Biochemist: The target is a HicB family protein from Bacillota, possibly just one domain of it: MISSLMEYNGYHAKVEFDQEDQIFIGLVLGINDSLNFHGESVKELTQSMHDCIDNYFDYCKKIGKEPERDFHKA

The starting binder is this nanobody: EVQLVESGGGLVKPGGSLRLSCAASGFDFRKYVMAWFRQAPGKEREFVSAIYYVGNTHYVDSVKGRFTISRDNAKNSLYLQMNSLRAEDTAVYYCAAAAFFSEDSYAYIYWGQGTLVTVSS

This is the structural model for those sequences.
């Protein structure tokens, strides 16, 4: 299987295209928390991934939660 | 400078309708999950509804079927259509923005000052 995955700060995200709204949607993989981001171009999508994950880290810090990471459960 | 400015609050009888608006400026509105929260007197701020750029929506159970969230990305505006209003919907309603969806107000980066909705006989 060949797929395109984005990577940032140890996270991987899959990307799909929403034809109705003409926008890329990213979903962070391998964690239980739901982290989604979007953009109209690869450049915007990349920045949105960075912002999403940075916001997630800030949020986790505020509530005293350890950020989840996908580094192979087995 | 980021601003979120709510409007459309007021006094309405039970069963009535209101439409809230939130005008956004100073940031790229398209990149954010937009949400409405509300706070009744003496209570904590509670999640009402959120909407992604592409129109995926979330609602707290108590408003499902009565409230409709929408956004106009060309006008940088967020809306909440509130139908079949009840006394328990009385609250200050806040517009908020975050880079990912959450029902937890601590996840939200930008906030408006709020608009008061009073539902009373």
């Amino acid at each position: 299987m060949i797929s395109s995955l984005m990577e940032y700060n140890g996270y991987h995200a899959k990307v799909e295209f929403d034809q109705e709204d003409q926008i890329f949607i990213g979903l962070v993989l391998g964690i239980n928390d739901s982290l989604n981001f979007h953009g109209e171009s690869v450049k915007e999508l990349t920045q949105s991934m960075h912002d999403c994950i940075d916001n997630y880290f800030d949020y986790c810090k505020k509530i005293g939660k350890e950020p989840e990471r996908d580094f192979h459960k087995a | 400078e980021v601003q979120l400015v709510e409007s459309g609050g007021g006094l309405v009888k039970p069963g009535g309708s209101l439409r809230l608006s939130c005008a956004a400026s100073g940031f790229d509105f398209r990149k954010y999950v937009m949400a409405w929260f509300r706070q009744a007197p003496g209570k904590e701020r509670e999640f009402v509804s959120a909407i992604y750029y592409v129109g995926n929506t979330h609602y707290v159970d108590s408003v499902k079927g009565r409230f409709t969230i929408s956004r106009d990305n060309a006008k940088n505006s967020l809306y909440l259509q509130m139908n079949s209003l009840r006394a328990e919907d009385t609250a200050v309603y806040y517009c908020a923005a975050a880079a990912f969806f959450s029902e937890d107000s601590y996840a939200y980066i930008y906030w408006g000052q709020g608009t008061l909705v009073t539902v009373s006989s």

How does it sit on the target?

Structural biologist: All the complexes here are models, and the binding outcomes are predicted from them rather than measured. Numbering runs sequentially along each chain, not by an antibody scheme.

In the binder's CDR1, R30 forms salt bridges with target E40 and E44, and K31 with target D51. CDR2 lies against the target's strands, around I23, I25, N36 and H38. CDR3 covers a helical face, with A99, F100, D104, Y106, A107 and I109 gathered around target N55 and Y59. This design is the current lead until a variant outranks it.

Biochemist: Is the I109M variant a stronger binder than the current lead, or a weaker one?

Structural biologist: Neither; it is predicted to bind about equally. Methionine rests against target N55 as isoleucine does, so either nonpolar side chain seems to serve. The lead keeps I109.

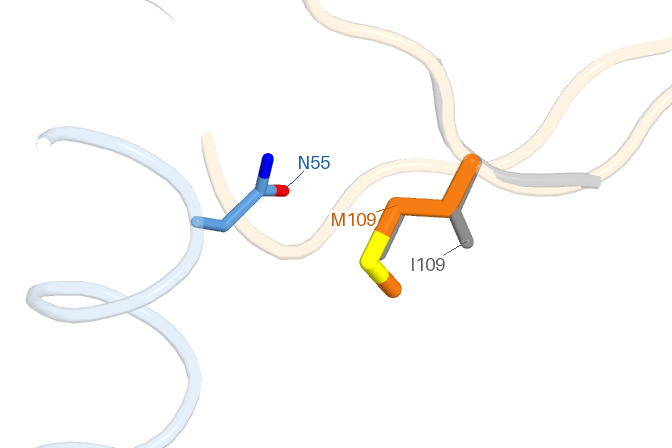
I109M beside target N55, with the old side chain gray, the new one orange and the target's residues blue. Dashes in these pictures mark polar contacts in a single prediction; some don't hold up in repeat predictions, and the text doesn't count them.

Biochemist: Do D104G and Y106D make the binder stickier?

Structural biologist: No, less sticky in the prediction. In the lead, D104 hydrogen-bonds to target Y59, while Y106 lies against target Y59 and I63. The variant cannot be placed reliably. Lost coverage of Y59 is a plausible cause, but neither substitution can be singled out.

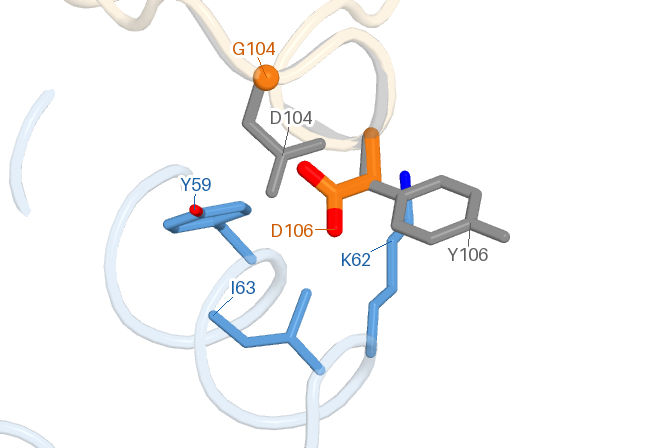
D104G and Y106D laid onto the earlier design's pose, near target Y59, K62 and I63.

Biochemist: Do Y52R and Y53F make it less effective at binding?

Structural biologist: No, it is modelled as about equally effective. Binder position 52 trades its hydrogen bond and packing with target N36 for a hydrogen bond to S34. F53 still touches target H38, but loses I23 and, lacking a hydroxyl, the bond to E40. Those contacts appear dispensable in this pairing, and the lead stands.

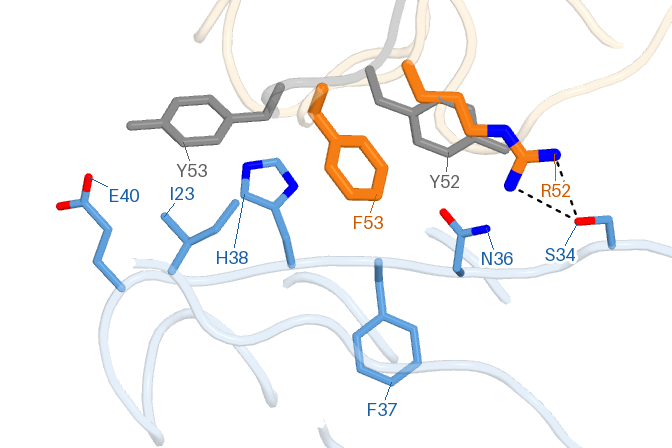
Y52R and Y53F among target I23, S34, N36, H38 and E40.

Biochemist: Does Y53H with Y106D hurt binding?

Structural biologist: Yes, it is predicted to hurt. The lead's Y53 contacts target I23, H38 and E40, and its Y106 covers target Y59 and I63. Shrinking both may remove support from two loops at once, though the variant's own contacts are too uncertain to describe.

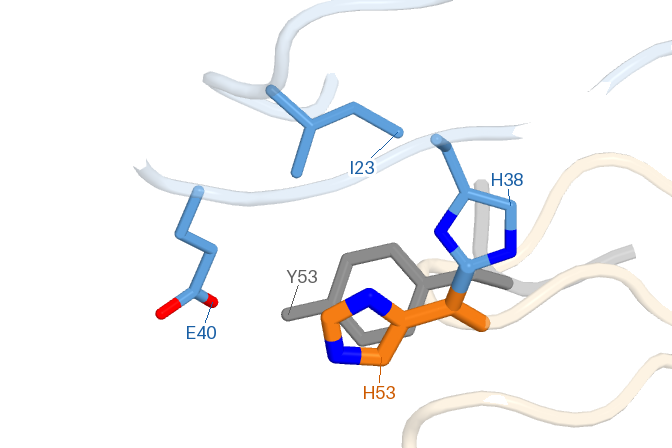
Y53H with target I23, H38 and E40.

Biochemist: Which better describes Y52L with S102F, stronger or weaker?

Structural biologist: Weaker, by prediction, with no dependable binding geometry. Leucine cannot reproduce Y52's hydrogen bond to target N36, and phenylalanine adds a bulky ring where S102 only grazes target Y59. Either could contribute.

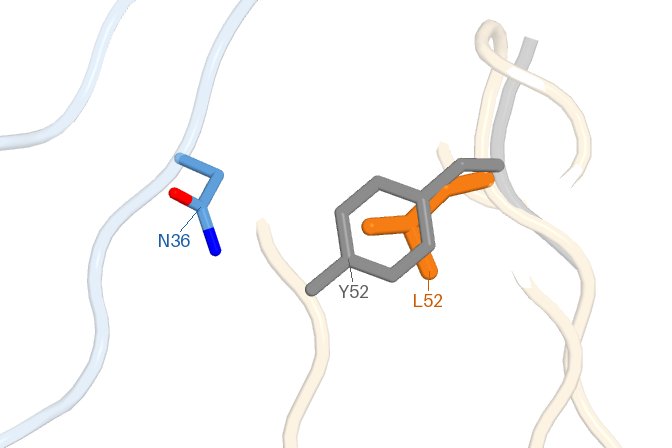
Y52L laid onto the earlier design's pose, beside target N36.

Biochemist: Does A99P make it stickier?

Structural biologist: No, it is expected to be less sticky. A99 nestles against target D51 and N55 and makes a backbone hydrogen bond to N55. Proline has no amide hydrogen and restricts the backbone, so it may disrupt that arrangement. The variant has no trustworthy placement to confirm this.

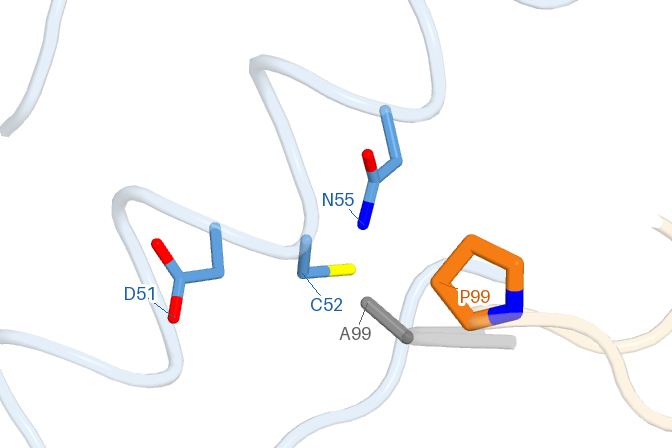
A99P near target D51, C52 and N55.

Biochemist: Do Y106H and Y108L render the binder less effective?

Structural biologist: Yes, less effective in the model, and its position becomes uncertain. Histidine offers a smaller, more polar ring where Y106 covers target Y59 and I63. Y108 only brushes target K62, but that does not rule out an effect from replacing it.

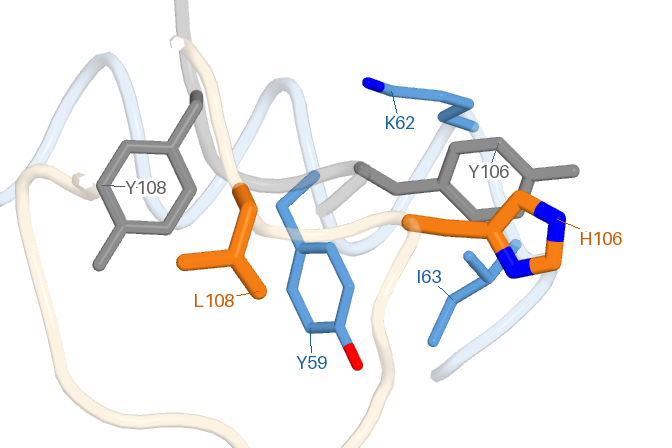
Y106H and Y108L alongside target Y59, K62 and I63.

Biochemist: Does binding suffer with A98N and S102T?

Structural biologist: Yes, predicted binding suffers. A98 hardly reaches target N55, S102 hardly reaches target Y59, and the variant has no clear docking, so the contacts don't explain this result.

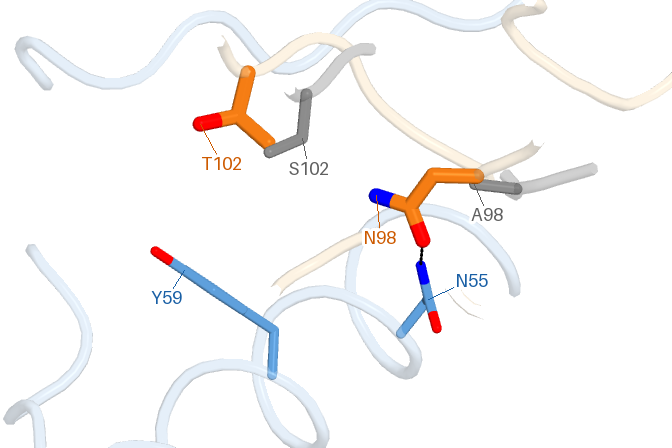
A98N and S102T with target N55 and Y59.

Biochemist: Is the variant with Y52S and F100Y stronger or weaker?

Structural biologist: It is computed to be weaker, without a reliable bound arrangement. F100 sits among target L35, N55, Y56 and Y59, a largely nonpolar patch where an added hydroxyl may be hard to accommodate. Serine may also be too short to replace Y52's bond to target N36.

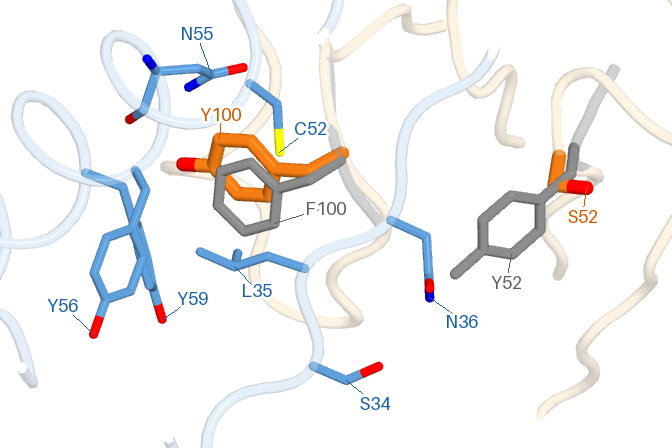
Y52S and F100Y laid onto the earlier design's pose, near target L35, N36, N55, Y56 and Y59.

Biochemist: Do Y52E and Y106E make it stickier?

Structural biologist: No, about equally sticky in the prediction, so neither is kept. E52 retains only a glancing contact with target N36. E106 preserves the packing against target Y59 and I63 and the backbone hydrogen bond to K62. A ring is apparently optional at binder position 106, perhaps because glutamate's two methylene groups provide enough surface.

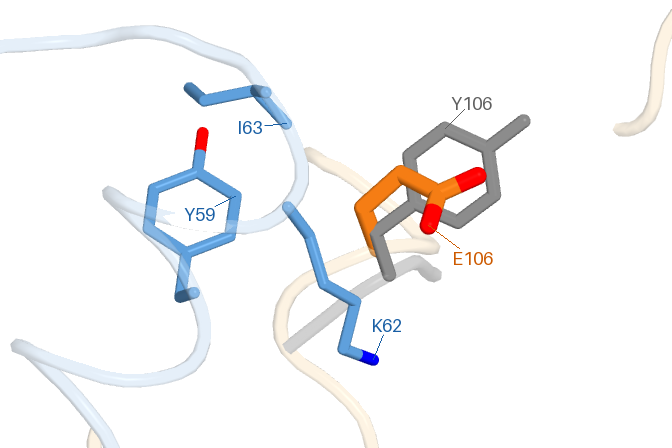
Y106E against target Y59, K62 and I63.

Biochemist: Does A107L leave the binder less effective?

Structural biologist: Yes, it is predicted to be less effective. A107 lies against target Y59 while making a backbone hydrogen bond to N55. The leucine variant cannot be positioned with confidence; I would infer that its bulk prevents that close approach.

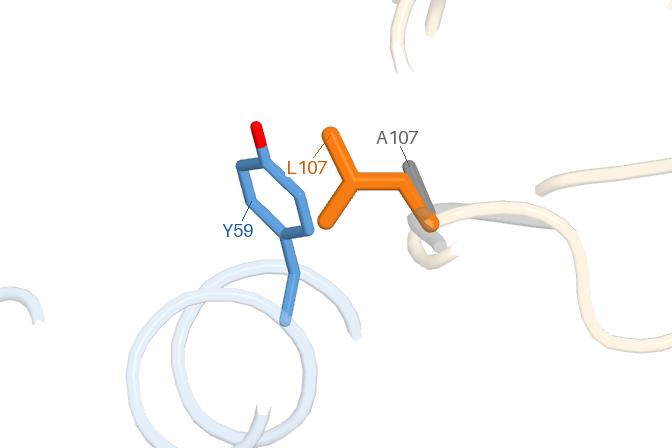
A107L laid onto the earlier design's pose, beside target Y59.

Biochemist: Does Y108N hurt binding?

Structural biologist: Yes, modelled binding worsens, and the docking becomes uncertain. Y108's faint contact with target K62 doesn't account for that. Its ring might instead support the shape of CDR3, which would also fit the step containing Y108L.

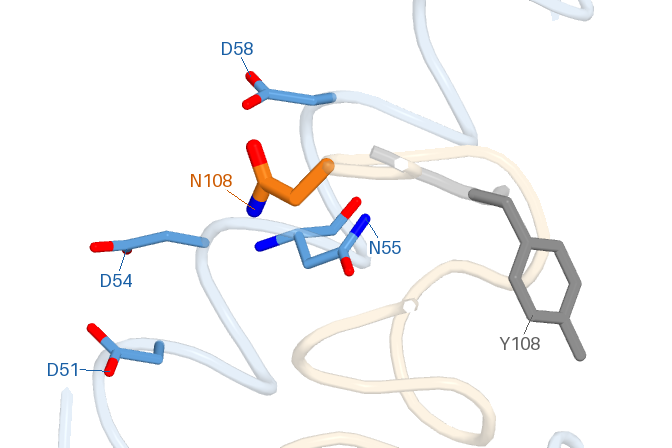
Y108N laid onto the earlier design's pose, near target D51, D54, N55 and D58.

Biochemist: Does F100Q give a stronger binder or a weaker one?

Structural biologist: A weaker one, by prediction. The ring that contacts target L35, N55, Y56 and Y59 gives way to a flexible polar amide, and no convincing complex emerges. Since this substitution comes alone, it suggests that the patch prefers a hydrophobic partner.

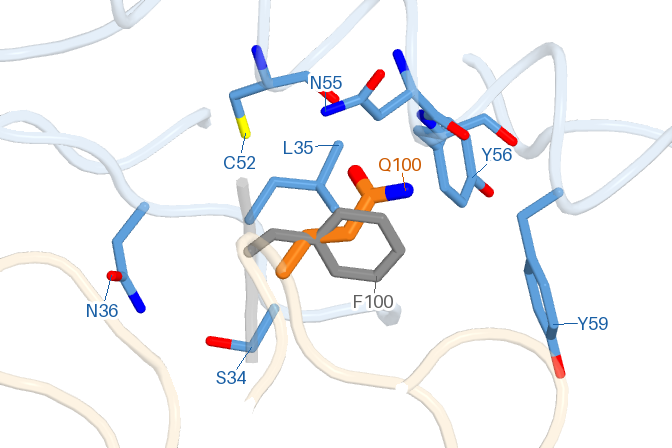
F100Q among target L35, C52, N55, Y56 and Y59.

Biochemist: Is the binder stickier with A99Y and F100L?

Structural biologist: No, it is computed to be less sticky, with its placement unresolved. Tyrosine may be too large for A99's spot against target D51 and N55, while leucine offers less surface than F100. This step cannot separate the two. The starting design remains the current lead.

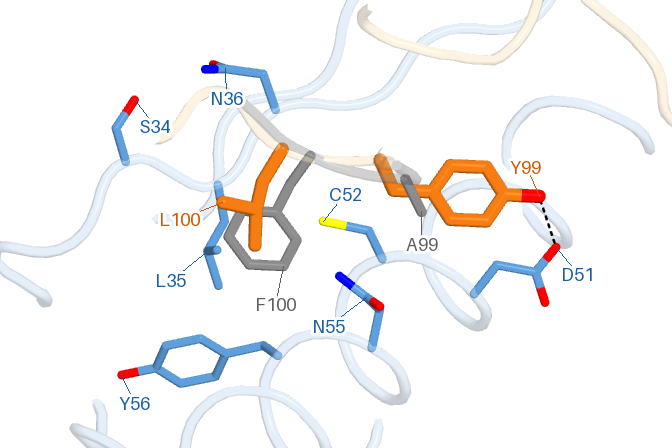
A99Y and F100L near target L35, D51, C52, N55 and Y56.

Biochemist: Does G55R render it less effective?

Structural biologist: No, it is predicted to be more effective. Binder G55 has no consistent target contact, whereas arginine reaches target E20, lying against it and forming a salt bridge. Elsewhere, K31 gains packing with target E44 and V54 loses it with target I23. A long, positive side chain plausibly suits the acidic loop around E20. This variant becomes the current lead.

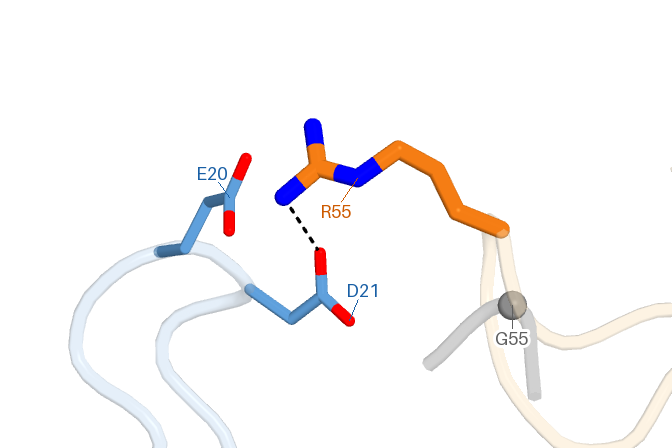
G55R beside target E20 and D21.

Biochemist: Does adding K31R and F100L hurt binding?

Structural biologist: No, it helps, and the predicted gain is large. In the current lead, K31 simply rests against target E44. R31 contacts target E44 and Q47, hydrogen-bonds to S48 and forms a salt bridge with D51. L100 keeps target N55 and Y56 but gives up phenylalanine's contacts with L35, C52 and Y59.

The contacts point toward arginine, whose guanidinium group can engage several partners, although the step doesn't isolate it. Both substitutions enter the lead.

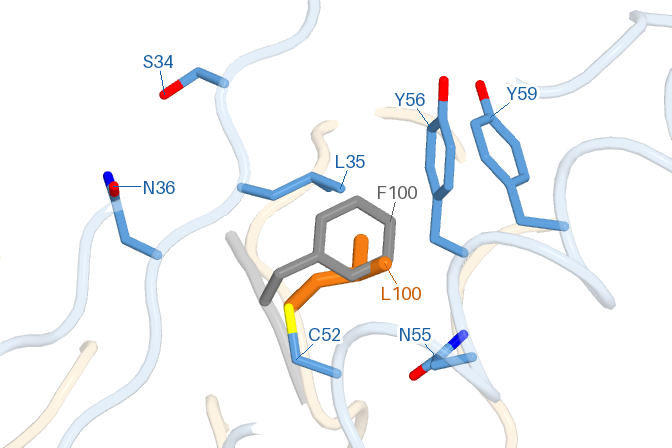
F100L among target L35, C52, N55, Y56 and Y59.

Biochemist: Which describes R31N with R55A, stronger or weaker?

Structural biologist: Weaker in the prediction, so both arginines stay. N31 only skims the target, losing the bonds to S48 and D51. Binder R55, which in this lead contacts target E20 and D21 and has a backbone hydrogen bond to D21, becomes an alanine that scarcely reaches D21. Y53 also loses its bond to target E40 while gaining contact with I25. Reach and positive charge probably matter on these acidic surfaces.

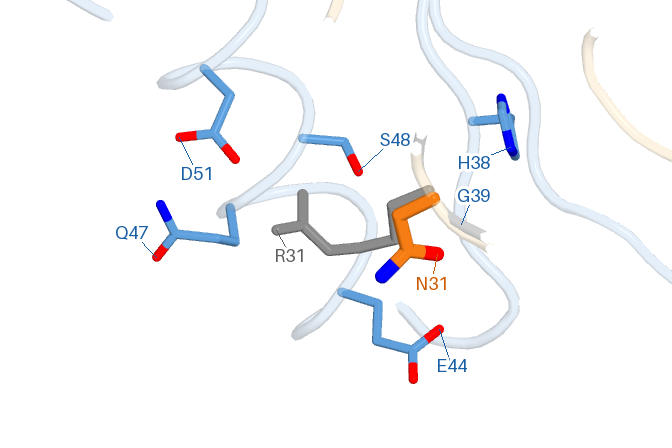
R31N near target H38, E44, Q47, S48 and D51.

Biochemist: Do Y52R and Y53E make it stickier?

Structural biologist: No, it is modelled as about equally sticky, and the lead is unchanged. Y52 now only grazes target N36 and H38, whereas R52 hydrogen-bonds to both and also lies against I23 and F37. However, E53 puts a negative charge near target E40, where tyrosine offers a hydrogen bond, and binder R30 loses its salt bridge to E40. A gain and a penalty may be cancelling.

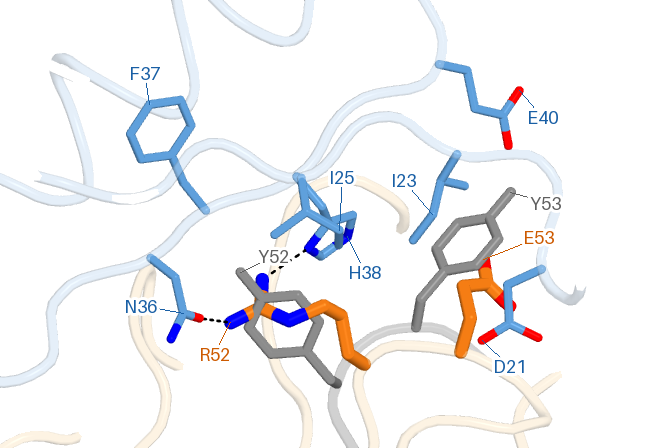
Y52R and Y53E among target D21, I23, N36, F37, H38 and E40.

Biochemist: Do Y52R and L100F make the binder less effective?

Structural biologist: No, it is predicted to be more effective, and both are carried forward. R52 replaces tyrosine's marginal contacts with packing along target N36, F37 and H38, and hydrogen bonds to H38 and to N36, including its backbone. F100 regains target L35, C52 and Y59.

Elsewhere, binder Y32 gains a hydrogen bond to target D51 and A99 meets target C52, while R30 loses packing with target E40, and Y53 with target H38. Both substitutions broaden their contacts, so either or both could be responsible.

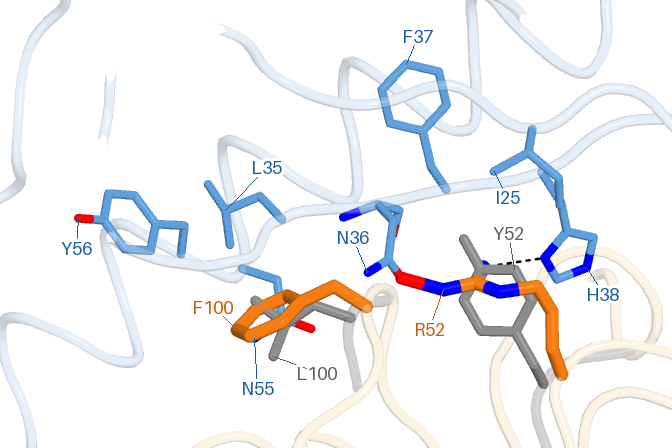
Y52R and L100F with target L35, N36, F37, H38, N55 and Y56.

Biochemist: Which design ranks best overall?

Structural biologist: The one carrying K31R, Y52R and G55R: EVQLVESGGGLVKPGGSLRLSCAASGFDFRRYVMAWFRQAPGKEREFVSAIRYVRNTHYVDSVKGRFTISRDNAKNSLYLQMNSLRAEDTAVYYCAAAAFFSEDSYAYIYWGQGTLVTVSS

Its predicted binding is far better than the starting design's, and its interface is modelled with confidence.

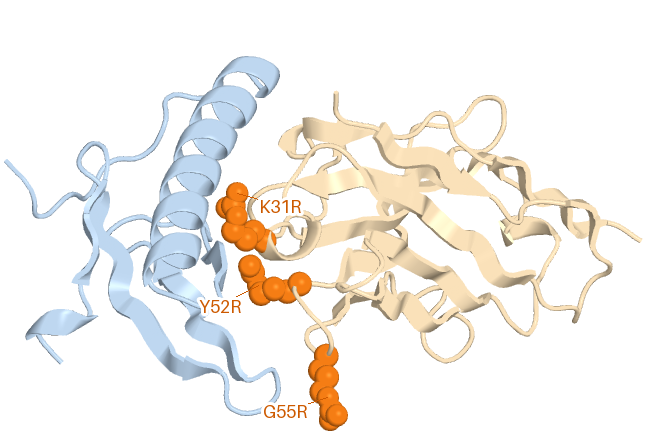
The whole final complex, with the target pale blue, the binder pale orange and the side chains that differ from the start as orange spheres.

Biochemist: So what does this target want from a binder?

Structural biologist: The predictions favor long, positive side chains facing its acidic surfaces: binder R30 at target E40 and E44, R31 reaching target S48 and D51, and R55 by the target's E20 and D21 loop. Along the strand at target N36 to H38, they favor R52 in the company of Y53 and F100; pairing it with F53 or E53 brings no net gain.

On the helical face, they favor a hydrophobic residue at binder position 100, where phenylalanine covers the most target residues and leucine also appears in a highly ranked design. Alanines at 99 and 107 allow backbone hydrogen bonds to target N55. Binder D104 and Y106 cover target Y59, though glutamate can keep the contacts at 106.

The things to avoid are proline at 99, bulk at 107 and probably at 99, a polar amide at 100, and replacing Y108, however peripheral it looks. Aspartate at 106 and a negative charge next to target E40 also look unfavorable, though that evidence comes only from paired substitutions.